# Shaping a two-helix minibinder for RNA pyrophosphohydrolase

Let's begin with the starting design, a 74-residue minibinder that lays two helices across its target, RNA pyrophosphohydrolase.

Target sequence: MIDGDGFRPNVGIVICNRNGQVLWARRYGQHSWQFPQGGVDDGETPEQAMFRELYEEIGLKQDDVTILATSRNWLKYRLPKRLIRWESKPVCIGQKQKWFLLRLDAAKEACIQFGCHGQPEFDDWRWVSYWYPVRQVVSFKREVYRRVMKEFAAIAMPYLPPVAKKEPRRKGYR

Starting design: MKMTKKERKKFAKELKELMKISKKNLKYFEKLLKLIEKNRELFTEEEYQEYKEFVKHKKENVETAEKLYKEEKQ

Computed backbone of the complex, before any changes:
Amino acid sequence: MIDGDGFRPNVGIVICNRNGQVLWARRYGQHSWQFPQGGVDDGETPEQAMFRELYEEIGLKQDDVTILATSRNWLKYRLPKRLIRWESKPVCIGQKQKWFLLRLDAAKEACIQFGCHGQPEFDDWRWVSYWYPVRQVVSFKREVYRRVMKEFAAIAMPYLPPVAKKEPRRKGYR
Amino acid sequence: MKMTKKERKKFAKELKELMKISKKNLKYFEKLLKLIEKNRELFTEEEYQEYKEFVKHKKENVETAEKLYKEEKQ
């Protein structure tokens, strides 16, 4: 799984709402918050891994979200040297991530649940302002978050409010 | 992955441009909120509160982007 340069393939998930906020999750039993993420298993595409991690970590199913974008490239980050286990074979020095932007509508927020598969990864979540995660994430992930949030910004932050229209909703959209 | 000083400067510049667009849109939506208030009877309480919340979050997003920009410029 770890590639020839020491990077483990991984996926990351930015979940946004119609107000341009993003889902921010607290790691189980810790004070640190992050976006959902997880490894790509052998034989999985990045999209398959993303939906598996979405369900396992956040409890959301494929039909609960809409994919708005995927990152153009793998984005790499290195672990701090003190966290590298040089005794491991193979040695992992960092991760390379494909990122997905998903939309979650308000009606589906109740579907969020932790612990759908074994040990929960997260124990809390909240909506935060779009750029807040770049300010708050652990330092060795921050550069990847800068690149991800820059790439997704125009897609994640709609320019019209949900109720700006005056027209009643009609058949033809069902 | 390690970002150079040049790349951080580029990020700050790009963020500044995104902030300009966001501020312009915020002003637009604040004007629409005033118009909604003048024509309050045309909107349900739910619709009005949803629009107010949307504008509130637009304002918070601008404020957060400004904080990030200041941090990236240092």

The binder's F11, L15 and L18, from helix 1, and T64, A65 and L68, from helix 2, gather around the target's W131. Nearby, binder glutamates E14, E71 and E72 pair with the target's K150, R135 and R146, respectively. Farther along, binder aromatics F29, Y51 and F54 lie against a proline-rich target loop.

Every structure and outcome here is computed, not measured. Each mutant is built from, and compared with, the best design so far, which we'll call the incumbent.

## 1. E71D

We start with E71D, in binder helix 2, and it ranks about level with the incumbent. Aspartate keeps the glutamate's salt bridge to the target's R135, though the shorter side chain no longer rests against that arginine. Binder T64 also loses touch with target S129. The charge pairing seems to be enough here, but with no gain, E71 stays.

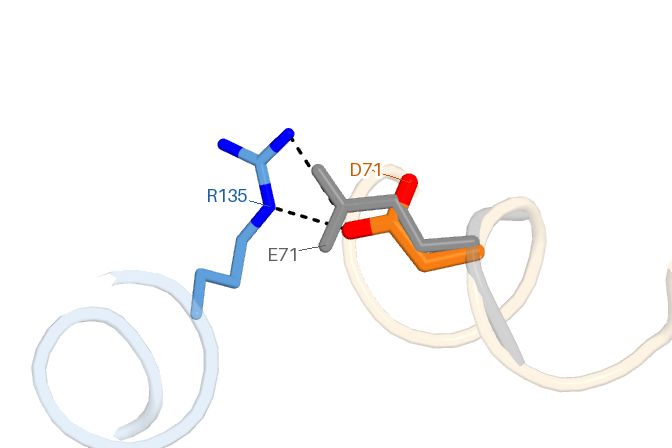
E71D beside the target's R135, with the old side chain gray, the new one orange and target residues blue. Only one of the repeated predictions is pictured each time, with dashes for its possible hydrogen bonds; a bond that most other predictions lack is treated as absent in the text.

## 2. E72S

Next door, E72S is predicted to bind far more weakly. The binder's glutamate lies against the target's R146 and forms a salt bridge with it. Serine has neither the charge nor the reach for that, and the model can no longer place the binder with confidence. We keep E72.

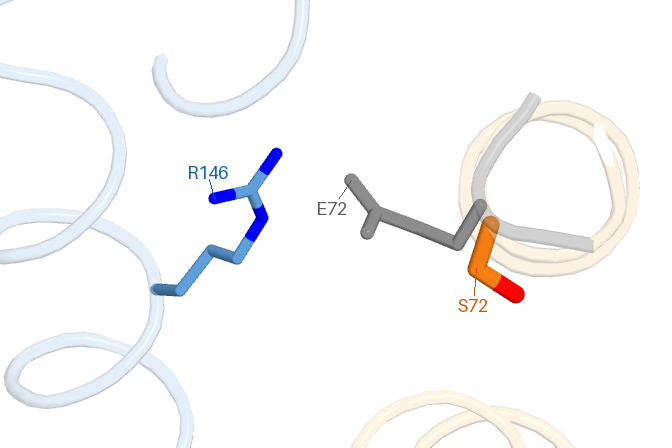
E72S laid onto the incumbent's pose, with the target's R146.

## 3. E72R

At the same position, E72R also ranks far lower, again without a dependable binding pose. Arginine is long enough, but it would offer the target's R146 a positive charge where glutamate offers a negative one. Length alone apparently cannot replace the salt bridge, and the incumbent stands.

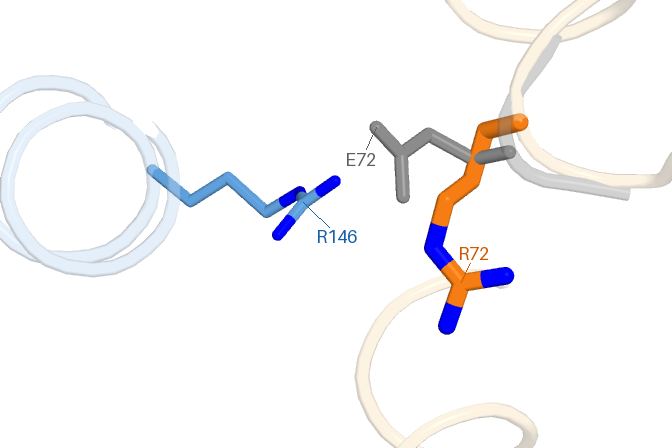
E72R laid onto the incumbent's pose, with the target's R146.

## 4. Y51N

Y51N, earlier in helix 2, is predicted to bind more tightly. The binder's tyrosine sits against the target's P161, while the small, polar asparagine makes no consistent contact in this model. So the contacts don't explain the gain. Perhaps removing a bulky ring lets the neighboring residues settle better. This mutant becomes the incumbent.

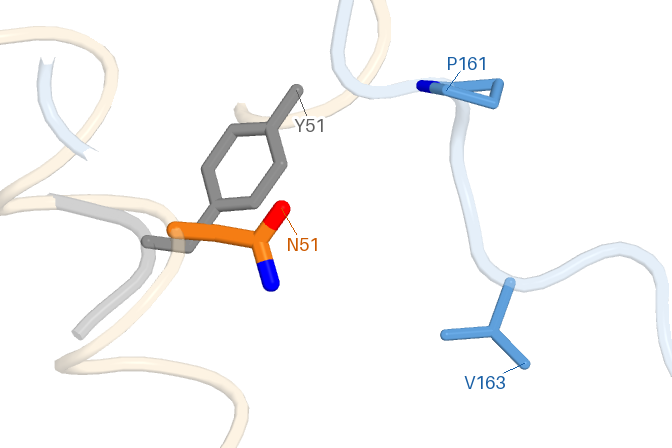
Y51N near the target's P161 and V163.

## 5. L15P

Over in helix 1, L15P is predicted to be very harmful. The binder's leucine presses against the target's W131, and with proline the docking becomes uncertain. Proline could do damage twice over: it removes the leucine's nonpolar reach, and it lacks the backbone NH that a helix needs for hydrogen bonding. L15 stays.

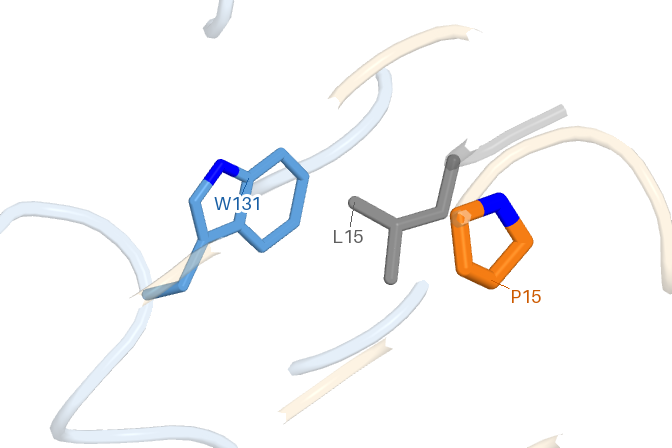
L15P laid onto the incumbent's pose, with the target's W131.

## 6. N61E

N61E, midway along helix 2, is predicted to be harmless. In the incumbent, the binder's asparagine hydrogen bonds to the target backbone at G20 and Y130 and touches M157. Glutamate, which cannot donate to backbone carbonyls, keeps only the M157 contact. Meanwhile, binder F29 meets target Y159 and binder F54 meets target P161, which may compensate. Without an improvement, we retain N61.

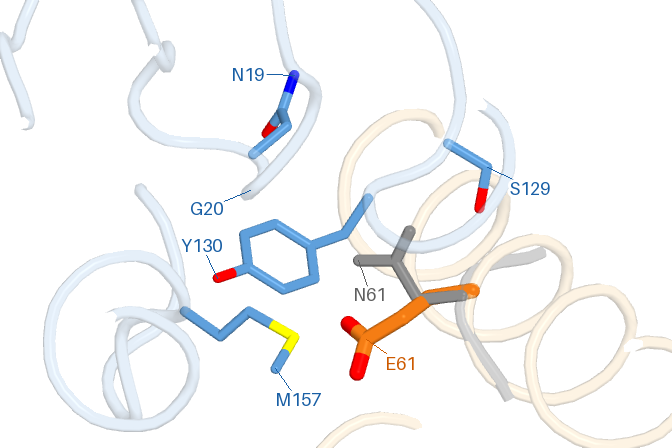
N61E among the target's N19, G20, S129, Y130 and M157.

## 7. L68F

With L68F, in helix 2, the design ranks far lower. The binder's leucine fits among the target's W131, V134 and R135, and the phenylalanine mutant finds no convincing placement. Both side chains are hydrophobic, so the likely trouble is shape: a broad, rigid ring may not fit where a branched leucine does. We discard the mutation.

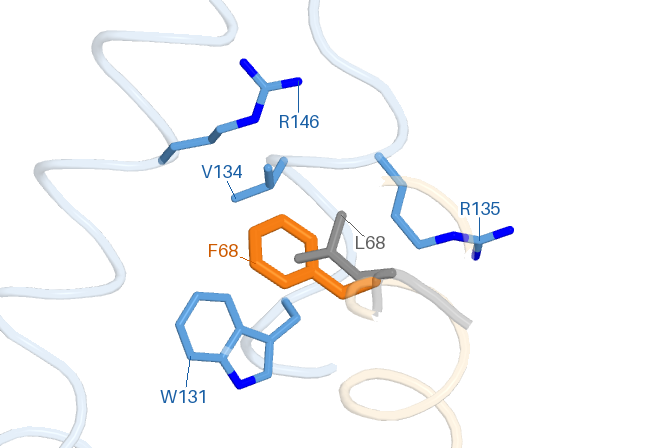
L68F laid onto the incumbent's pose, with the target's W131, V134, R135 and R146.

## 8. E72L

Back at binder position 72, E72L is predicted to bind much more weakly. This time we have a pose to inspect. Leucine only grazes the target's R146, the salt bridge is gone, and binder F11 loses contact with target W131. New contacts from binder F54 and K58 to target P158 don't make up for it. Small, positive and hydrophobic replacements all rank far lower, which points to the negative charge. E72 remains.

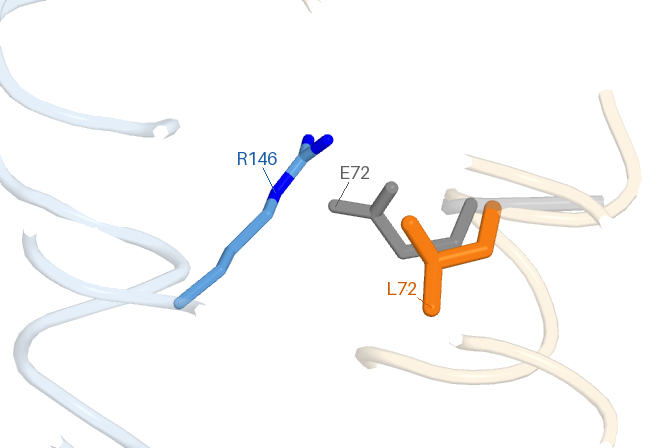
E72L beside the target's R146.

## 9. F11W

F11W, in helix 1, ranks lower. Tryptophan touches the same target residues as the binder's phenylalanine: W131, R146 and K150. However, binder E72 no longer nestles against R146. One reading is that the larger ring disturbs the fit around that arginine, so the incumbent keeps F11.

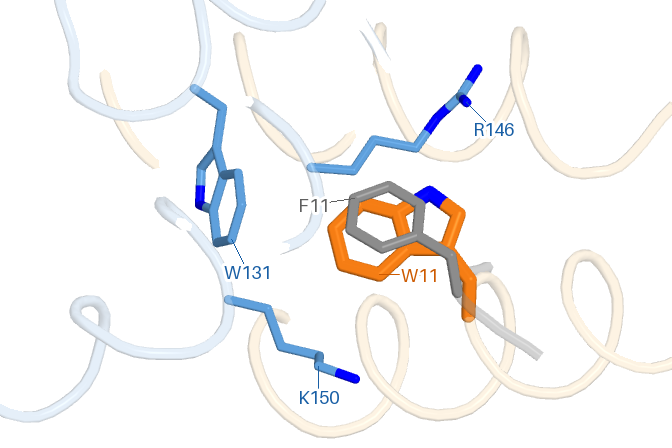
F11W with the target's W131, R146 and K150.

## 10. L15K

For L15K, the prediction is far weaker binding, with no trustworthy pose. Lysine is comfortable in helices, so helix breaking is an unlikely explanation. What it shares with proline is the loss of the binder's leucine against the target's W131, and it may also bury a charge near target R146. We hold on to L15.

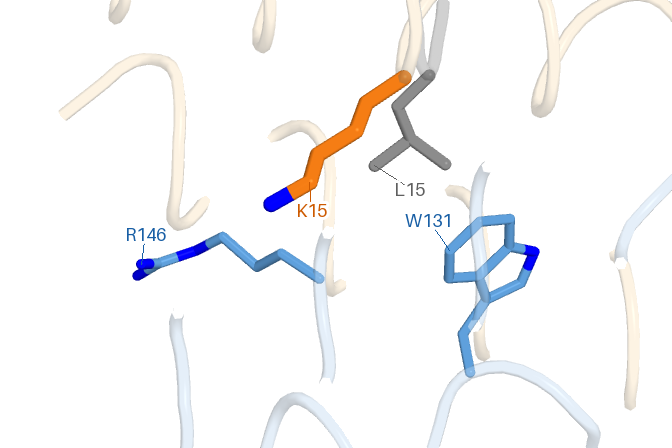
L15K laid onto the incumbent's pose, with the target's W131 and R146.

## 11. L68E

L68E is predicted to be severely harmful, leaving the binder's position unresolved. You might expect glutamate to suit the target's R135, but the binder's leucine also covers the nonpolar W131 and V134, where a carboxylate would be costly to bury. Together with L68F, this suggests the site needs both hydrophobicity and the right shape. L68 stays.

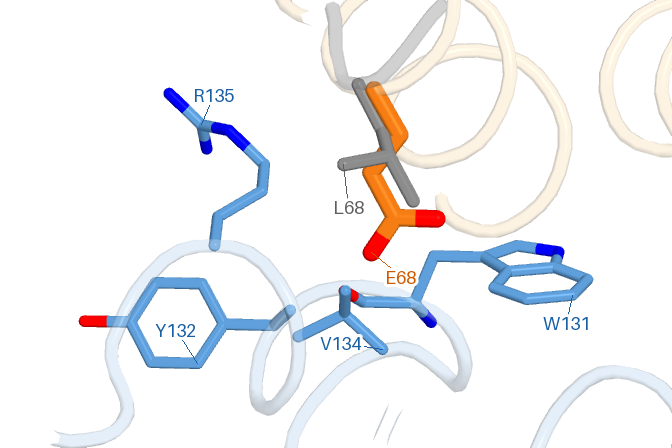
L68E laid onto the incumbent's pose, with the target's W131, Y132, V134 and R135.

## 12. L42Q

Now to the loop between the binder's helices, where L42Q is predicted to be helpful. The leucine has no lasting contact with the target, whereas glutamine's amide hydrogen bonds to the backbone of R169, in the target's C-terminal tail. Binder Y28 and L32 also pick up target E167, and binder L35 meets target P168. Engaging the tail may explain the gain, although such tails are often flexible. The incumbent now carries Y51N and L42Q.

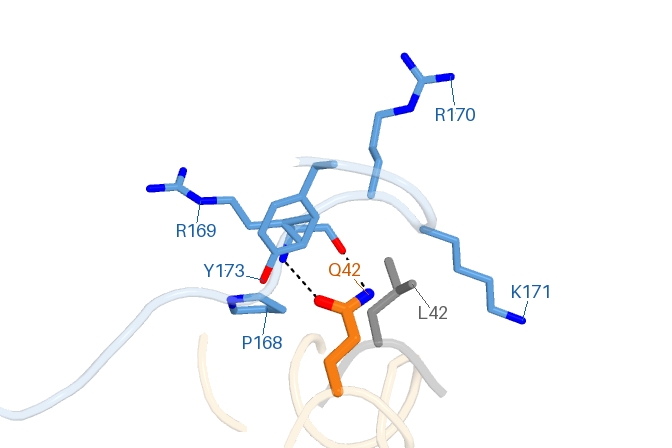
L42Q with the target's P168, R169, R170, K171 and Y173.

## 13. K58Q

K58Q, in helix 2, ranks higher. The incumbent's lysine only brushes the target's P158, while glutamine settles against it and hydrogen bonds to the backbone of target N19. A neutral amide plausibly suits this spot between target loops better than a charge.

The interface shifts elsewhere too. Binder I21, L32 and I36 gain contacts with target M157, P161 and V163, respectively, while those with E167 and P168 disappear, so that grip on the tail looks dispensable. We carry K58Q forward.

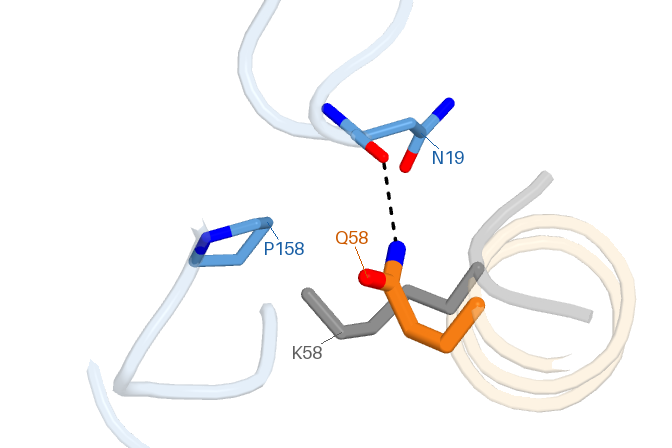
K58Q with the target's N19 and P158.

## 14. E14D

E14D, in helix 1, leaves predicted binding essentially unchanged. Like the binder's glutamate, aspartate lies against the target's K150 and forms a salt bridge with it. Binder E7 gains a salt bridge to target R147, with no clear benefit. Either acid seems to serve, and E14 stays.

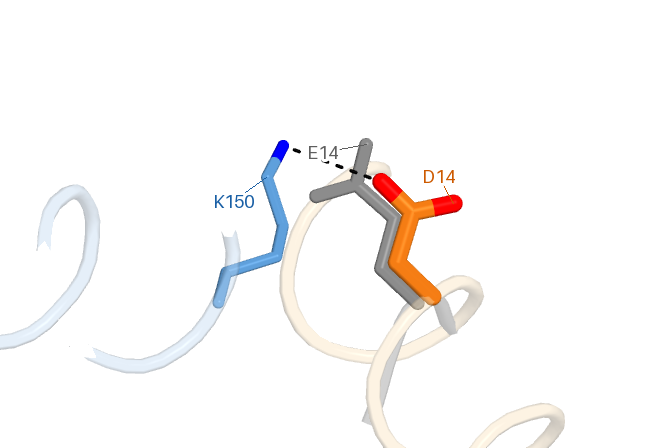
E14D beside the target's K150.

## 15. A65F

A65F, in helix 2, is predicted to bind more weakly. Alanine and phenylalanine both touch the target's W131, so the contacts alone don't explain the drop. With several binder side chains already surrounding that tryptophan, there may be too little room for a ring. We keep A65.

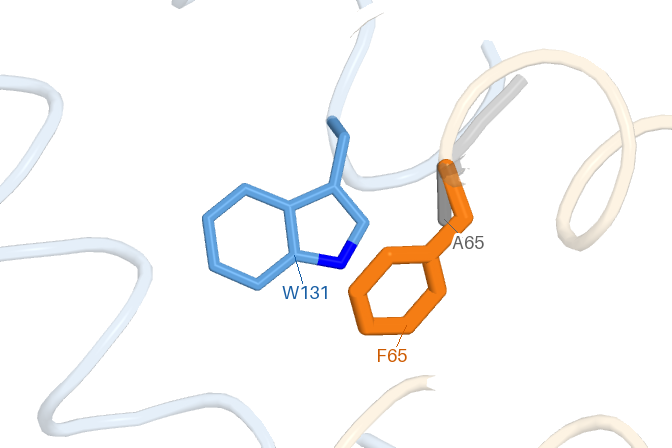
A65F against the target's W131.

## What this target wants

The best design overall combines L42Q, Y51N and K58Q. It ranks far higher than the start, with a confidently predicted interface.

Final design: MKMTKKERKKFAKELKELMKISKKNLKYFEKLLKLIEKNREQFTEEEYQENKEFVKHQKENVETAEKLYKEEKQ

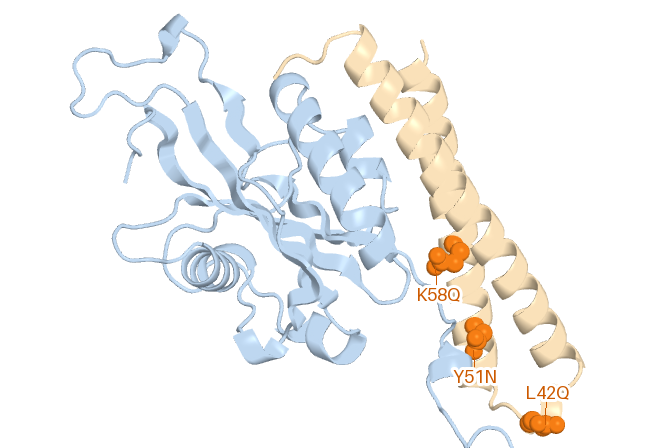
The final complex, with the target pale blue, the binder pale orange and side chains that differ from the start as orange spheres.

The predictions favor a closely fitted hydrophobic cluster around the target's W131: on the binder, phenylalanine at 11, leucines at 15 and 68, and a small alanine at 65. They also favor acids facing the target's positive charges. Binder E72, opposite R146, tolerates none of the replacements tried, while positions 14 and 71 accept glutamate or aspartate.

Toward the target's loops, the predictions favor neutral amides. Binder Q58 hydrogen bonds to the backbone of target N19. In the final model, binder N51 touches target P162 and hydrogen bonds to the backbone of V163, alongside nonpolar contacts from binder F29, L32, I36 and F54. Glutamine is preferred over leucine at binder position 42 as well, though its tail contact does not persist.

What the predictions warn against is larger rings at binder positions 11, 65 and 68, proline or lysine at 15, an acid at 68, and giving up the negative charge that meets the target's R146.